User: The target is a bacterial addiction module antidote protein of the HigA family: MTQKNKLPPVHPGEILKHDILPEAGLSVTAAAKALGISRQMLHDILAGRKPLSAVMCLKLSRLFGSTPEFWMRLQAAHDLKMAEQDKKIMALVAKITPVNVGKDVHA

The starting binder is a nanobody: EVQLVESGGGLVQPGRSLTLSCAASGFTVSRYLMGWYRQAPGKQRELVAAIVGDVKFEIDSVRGRFTISRDNAKNSIYLQMNSLRPEDTALYYCARAPLFPYSSGSRSYWGQGTQVTVSS

Computed backbone of the complex, before any changes:
């Protein structure tokens, strides 16, 4: 059975822009000040042009709750899904020959 | 309008399982951060599990026992709860919400809750 997911990858900035900032009642300017970053840096994150760093994940979890790991996993999942949808990248990956998985596994 | 309707709570004995369901309308669940939250008597509301896109998270105290999932065709999320314990007793909420438990949340972001009681 083949499940096809046509939905675009979810960027952490999209969650911040459409859910978190509106619910918290924060403008971009106010949120940037609270996070200790420039307004332009936050704008780039919200637009999906810049990734979340580990430091930013710590800041987001402090300001809005959750855990830094949750934010990092959102960023990683987005990046992986973007790469999987890139035909040039997948063509390069397809040329790699797997090694014998499990040959050197340590318990 | 945004609506979330939980179901599946009940009274069960320790070690048993329950599946909570949350039917959403007014938005597409796969594009939003969705979570299951719980509030035990005398405690603050806490995140239990969250899902957005293909990313899932369960808090450490329920890892391996609870699993969040989503059915895009039914616009619903679920919480499969296995090996239930008395400390899991709480009012469980489905939410499209910020991740902080003290938020002012509106009715459009939270359901009414479904009670899970684990008692012999």

Where do they meet?

Reply: At a largely helical site. Target Ile15, Phe64, Phe70, Trp71 and Leu74 offer hydrophobic surface, while Glu14, Asp19, Glu23, Arg73 and Lys81 supply charges. All three nanobody binding loops, CDR1, CDR2 and CDR3, take part. Numbering is sequential along each chain, not by an antibody scheme. The structures and outcomes here are all predictions, with no measurements behind them.

User: In the binder's CDR2, Gly53 only grazes target Val10. Is Gly53Ser worth pursuing for binding?

Reply: Yes, it is predicted to bind better, and it becomes the working design. Ser53 hydrogen-bonds to target Lys81, so the added hydroxyl probably helps. Elsewhere, binder Arg31 and Arg107 gain contacts with target Val10 and Pro22 respectively, while binder Phe100 loses its backbone hydrogen bond with target Phe64.

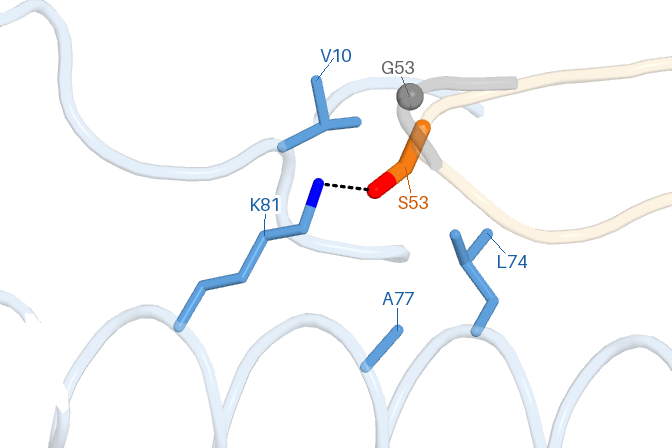
Gly53Ser, with the old residue in gray, the new side chain in orange, and target Val10, Leu74, Ala77 and Lys81 in blue. In every panel, a dashed line is a polar contact in that particular model; the text goes by what most predictions agree on, which may be fewer bonds.

User: Leu33 in CDR1 rests against target Ile15. Is Leu33His something I'd regret ordering?

Reply: Probably; predicted binding gets worse, so Leu33 stays. The variant has no reliable pose to inspect, but a polar ring may be a poor partner for hydrophobic isoleucine.

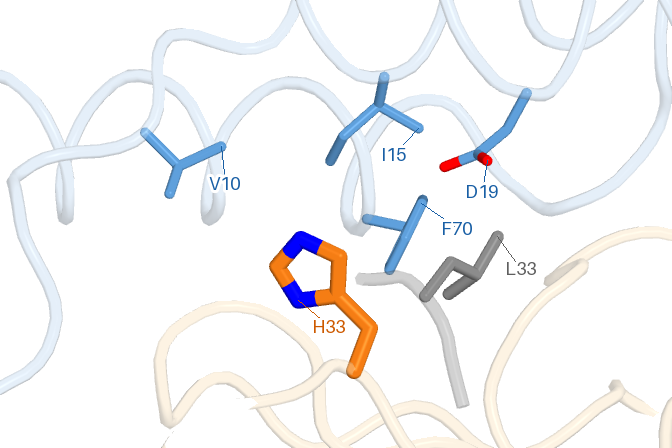
Leu33His, with target Val10, Ile15, Asp19 and Phe70.

User: Arg31 in CDR1 touches target Leu7 and Val10, hydrogen-bonds to the Pro8 backbone and forms a salt bridge with Glu14. Arg107 in CDR3 touches target Pro22 and Glu23, with a backbone hydrogen bond to the latter. Is Arg31Leu/Arg107Ile an upgrade or a downgrade?

Reply: A large predicted downgrade, and both arginines stay. The binder cannot be placed with confidence. Leucine cannot supply Arg31's polar bonds, a plausible cost, but this round does not separate the two substitutions.

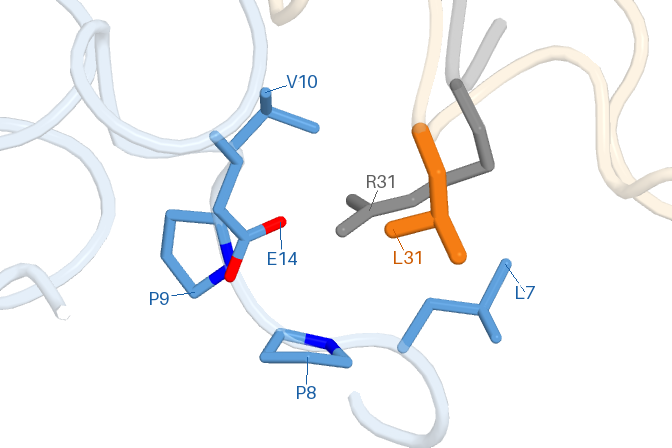
Arg31Leu, with target Leu7, Pro8, Val10 and Glu14.

User: In CDR3, Leu99 lies against target Ser66 and Phe70, and Phe100 against target Ile20, Glu23, Ala24 and Phe64. Weaker or stronger with Leu99Ala/Phe100Tyr?

Reply: Weaker in the prediction, so neither is kept. The pose is uncertain. Alanine may leave hydrophobic surface uncovered, or tyrosine's hydroxyl may fit poorly.

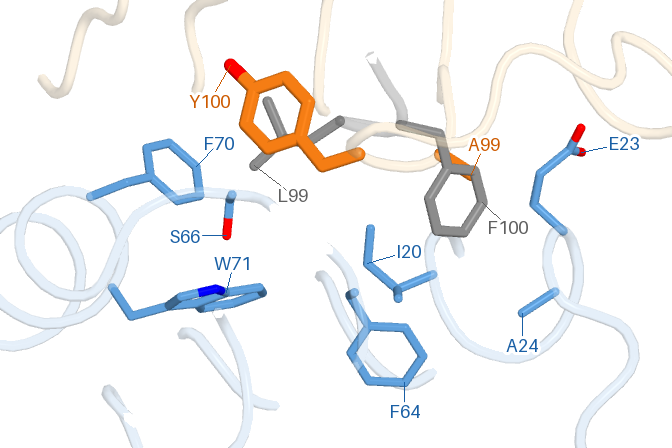
Leu99Ala/Phe100Tyr, with target Ile20, Glu23, Phe64, Ser66 and Phe70.

User: Arg31Lys keeps the positive charge at the binder position that meets target Leu7, Pro8, Val10 and Glu14. Good or bad for binding?

Reply: Bad, as modelled, and Arg31 remains. Lys31 makes no consistent contact. Binder Lys56 also loses its backbone hydrogen bond to target Arg73, and binder Arg63 comes near that same positive residue. Charge alone seems insufficient at 31; arginine's broad guanidinium group can probably bond to several partners at once.

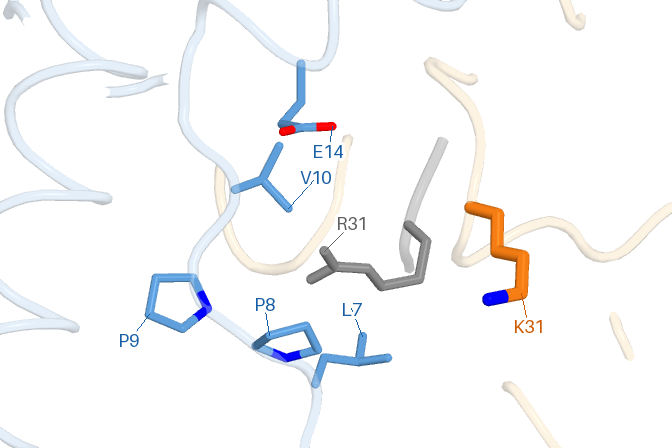
Arg31Lys, with target Leu7, Pro8, Val10 and Glu14.

User: Val55 in CDR2 nestles against target Phe70, Arg73 and Leu74, and Ser104 in CDR3 brushes target Glu23. Can you tell me whether Val55Glu/Ser104His improves or worsens binding?

Reply: It worsens predicted binding and is dropped. Glu55 forms a salt bridge with target Arg73 and touches Ala77, but leaves Phe70 and Leu74. His104 still only brushes target Glu23. The new charge pair may not repay the lost hydrophobic contact, though neither substitution is tried alone.

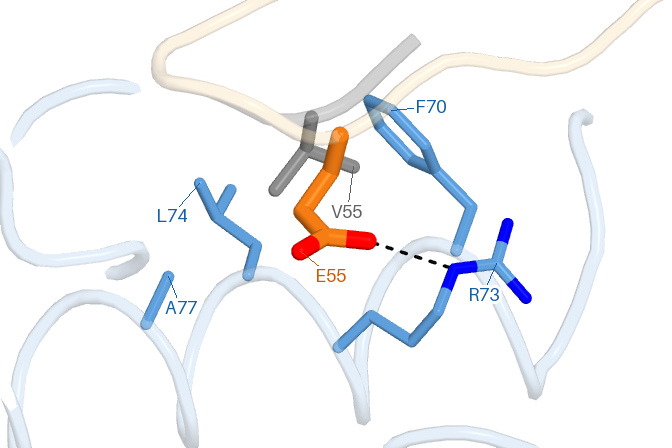
Val55Glu, with target Phe70, Arg73, Leu74 and Ala77.

User: Tyr32 in CDR1 just reaches target Asp19, and Phe57 in CDR2 leans on target Phe70. Is Tyr32Arg/Phe57Met worth pursuing?

Reply: Yes, it is predicted to bind far better, and both join the working design. Arg32 forms a salt bridge with target Asp19 and a hydrogen bond to the His18 backbone, while Met57 still meets target Phe70. Binder Leu33 gains contact with target Asp19, and binder Leu99 with target Trp71. Binder Gly105 loses a backbone hydrogen bond to target Glu23, and binder Arg107 leaves target Pro22. Arg32's bonds look the likelier cause, but this round alone cannot assign credit.

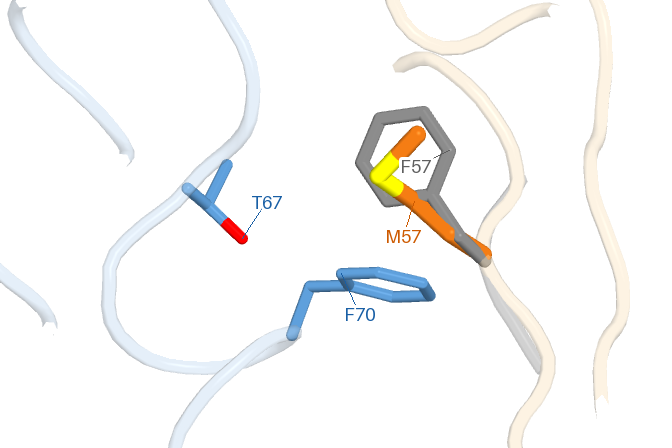
Phe57Met, with target Thr67 and Phe70.

User: Binder Val55 still contacts target Phe70, Arg73 and Leu74, while Pro101 in CDR3 grazes target Phe64. Would I regret ordering Val55Tyr/Pro101Gln?

Reply: Probably; computed binding gets far worse, so neither is kept. Tyr55 retains target Phe70 and Arg73 but not Leu74, and Gln101 touches target Gly65. Although binder Phe100 gains target Ser66 and Phe70, binder Arg32, Ser53 and Lys56 lose their hydrogen bonds to target His18, Lys81 and Arg73. A bulky tyrosine may displace the loops, or losing proline may loosen CDR3.

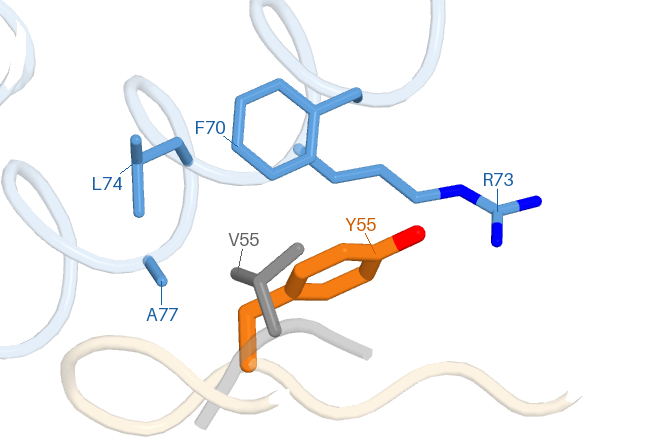
Val55Tyr, with target Phe70, Arg73, Leu74 and Ala77.

User: Arg31Trp puts a large ring where the binder's arginine meets target Leu7, Pro8, Val10 and Glu14. Upgrade or downgrade?

Reply: A large downgrade in predicted binding, so Arg31 stays. Trp31 merely skims target Val10, and binder Arg32 loses its bond to target His18. Bulk apparently cannot replace the salt bridge and hydrogen bond.

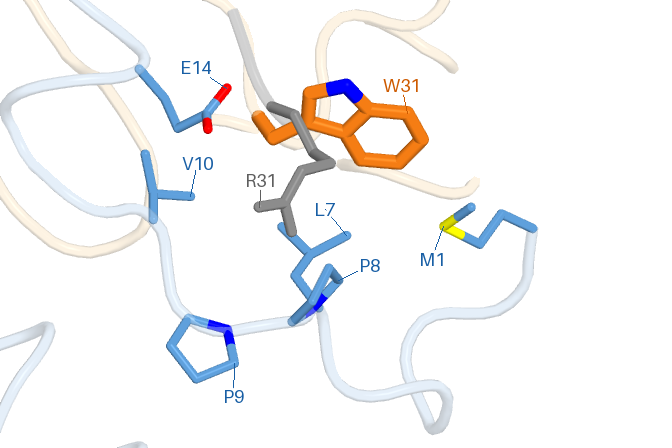
Arg31Trp, with target Leu7, Pro8, Val10 and Glu14.

User: Binder Met57 touches target Phe70, and binder Phe100 touches target Glu23, Ala24 and Phe64. Weaker or stronger with Met57Phe/Phe100Arg?

Reply: Neither; the prediction is about the same, and the working design stands. Phe57 keeps the contact with target Phe70. Arg100 lies against target Phe64 and hydrogen-bonds to the Leu63 backbone. Both positions seem tolerant, unless opposing effects cancel.

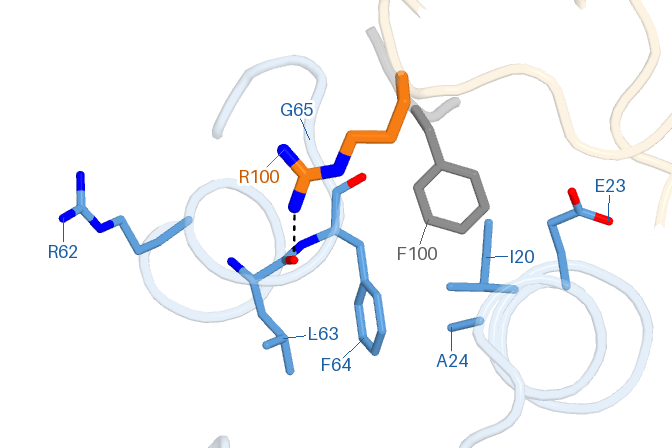
Phe100Arg, with target Glu23, Ala24, Leu63 and Phe64.

User: Binder Arg32 bonds to target His18 and Asp19, and binder Pro101 lightly touches target Phe64. Good or bad: Arg32Tyr/Pro101Arg?

Reply: Very bad for predicted binding, and the pair is dropped. Tyr32 finds no lasting contact, while Arg101 meets target Gly65. The contact changes at binder Leu33, Leu99, Gly105 and Arg107 that came with Tyr32Arg/Phe57Met all reverse. That points to Arg32, though Pro101Arg may contribute.

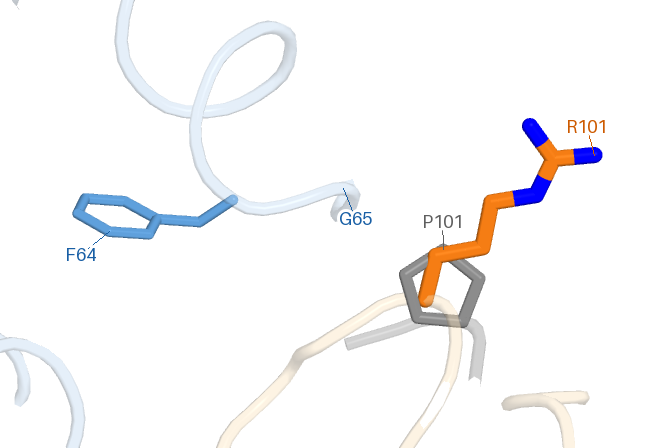
Pro101Arg, with target Phe64 and Gly65.

User: Arg32Asn/Tyr109Asn replaces that same partner of target His18 and Asp19, plus a CDR3 tyrosine that grazes target Glu23. Does it improve or worsen binding?

Reply: It worsens modelled binding and is not kept. Asn32 only brushes target Ile15 and Asp19, and Asn109 has no regular partner. Short, neutral asparagine cannot form the salt bridge, which probably explains at least part of the loss.

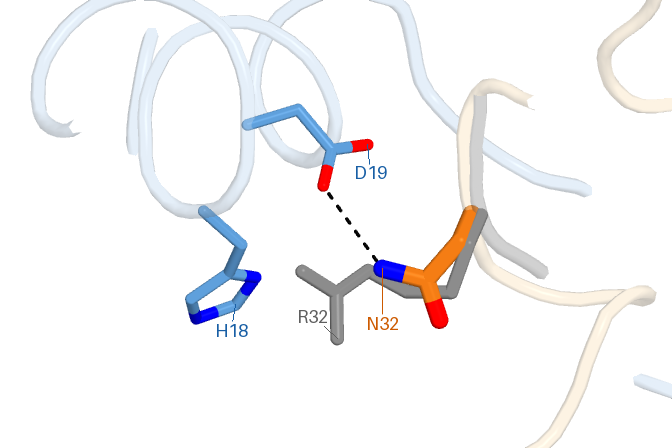
Arg32Asn, with target His18 and Asp19.

User: In CDR3, Ala97 sits against target Asp19, and Pro101 skims target Phe64. Is Ala97Gly/Pro101Arg worth pursuing?

Reply: No, it is expected to bind worse, so both old residues stay. Gly97 scarcely reaches target Asp19, Arg101 holds no consistent contact, and binder Arg32 loses its bond to target His18. Adding glycine and removing proline could each make the loop too flexible.

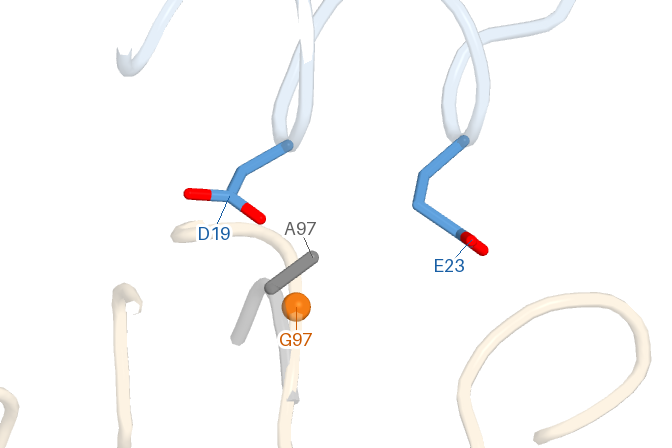
Ala97Gly, with target Asp19 and Glu23.

User: Pro98 in CDR3 has no lasting contact with the target. Would I regret ordering Pro98Gly?

Reply: Not really; predicted binding is about unchanged, and the working design stays as it is. The Gly98 backbone hydrogen-bonds to target Glu23, a gain perhaps offset by lost rigidity.

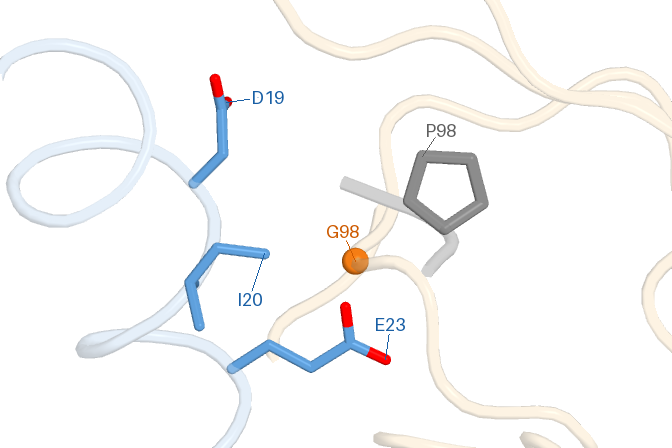
Pro98Gly, with target Asp19, Ile20 and Glu23.

User: Ser106 in CDR3 makes glancing contact with target Glu23. Is Ser106Asp an upgrade or a downgrade?

Reply: Neither; it is a predicted sideways move and is not adopted. Asp106 makes the same glancing contact, and is probably too peripheral for its charge to matter.

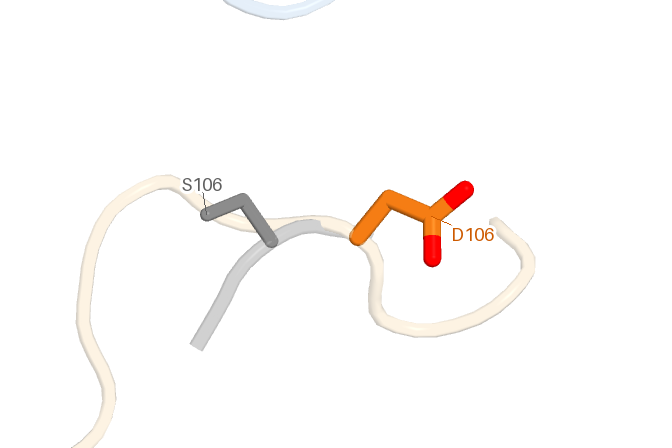
Ser106Asp, with the old binder laid onto the new pose and no target residue close enough to draw.

User: Binder Arg31 engages target Leu7, Pro8, Val10 and Glu14, and binder Arg32 engages target His18 and Asp19. Weaker or stronger with Arg31Tyr/Arg32Phe?

Reply: Far weaker by prediction, so the arginines remain. No dependable pose emerges, but neutral rings can form neither salt bridge, which is the likely reason.

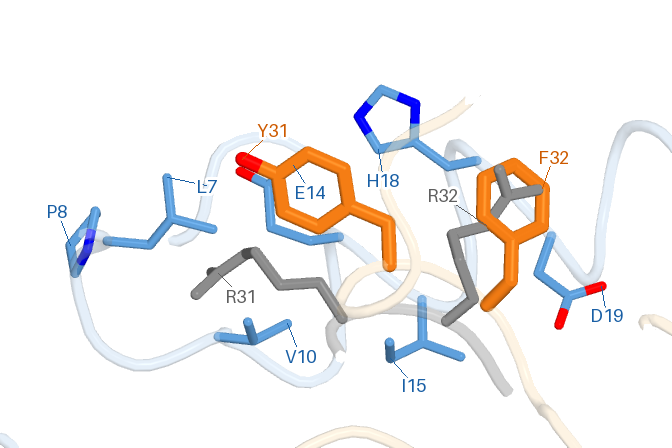
Arg31Tyr/Arg32Phe, with target Pro8, Val10, Glu14, His18 and Asp19.

User: Binder Pro98 lacks a regular partner, and binder Phe100 rests on target Glu23, Ala24 and Phe64. Good or bad: Pro98Gly/Phe100Leu?

Reply: Good; predicted binding improves, and both enter the working design. Gly98 brushes target Ile20 and Glu23. Leu100 lies against target Phe64, and their backbones share a hydrogen bond, while binder Val52 loses contact with target Phe70. Since Pro98Gly alone is neutral, leucine or the combination seems responsible, perhaps by letting the backbones approach more closely.

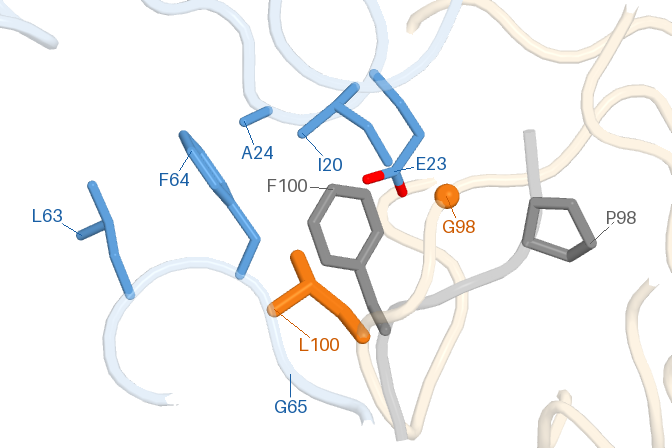
Pro98Gly/Phe100Leu, with target Ile20, Glu23, Ala24 and Phe64.

User: Which design is best overall?

Reply: The one carrying Tyr32Arg/Gly53Ser/Phe57Met/Pro98Gly/Phe100Leu, which has a confidently modelled interface and is predicted to bind far better than the start. Its sequence is: EVQLVESGGGLVQPGRSLTLSCAASGFTVSRRLMGWYRQAPGKQRELVAAIVSDVKMEIDSVRGRFTISRDNAKNSIYLQMNSLRPEDTALYYCARAGLLPYSSGSRSYWGQGTQVTVSS

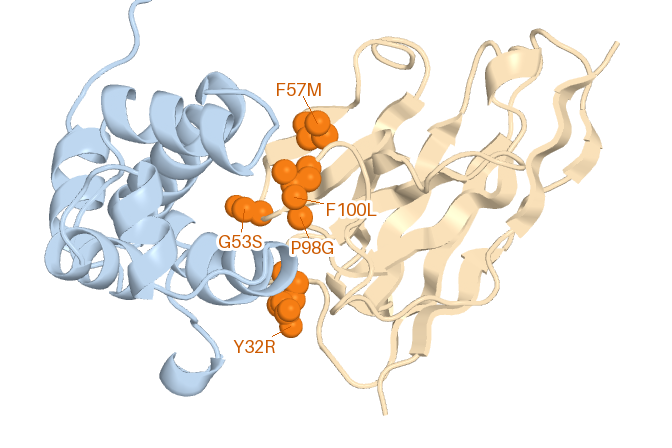
The whole final complex, with the target pale blue, the binder pale orange and the side chains that differ from the start as orange spheres.

User: What does this target want from a binder?

Reply: In CDR1, the predictions favor arginines at 31 and 32, which pair with target Glu14 and Asp19 and also bond to the target backbone. Beside them, leucine at 33 covers target Ile15.

In CDR2, they favor compact hydrophobic side chains, with Val52 and Val55 together covering target Ile15, Phe70 and Leu74. Polar Ser53 and acidic Asp54 meet target Lys81, and the Lys56 backbone bonds to target Arg73. Either methionine or phenylalanine at 57 reaches target Phe70.

In CDR3, they favor Leu99 against target Phe70 and Trp71, and Leu100, accompanied by Gly98, against target Phe64. At the edge, binder Ser104 hydrogen-bonds to target Glu23 and binder Arg107 touches target Pro22.

The predictions argue against replacing either CDR1 arginine, even with lysine at 31, and against histidine at 33. Glutamate or tyrosine at 55, alanine at 99 and replacements for Pro101 also look best avoided, though that evidence comes only from paired substitutions.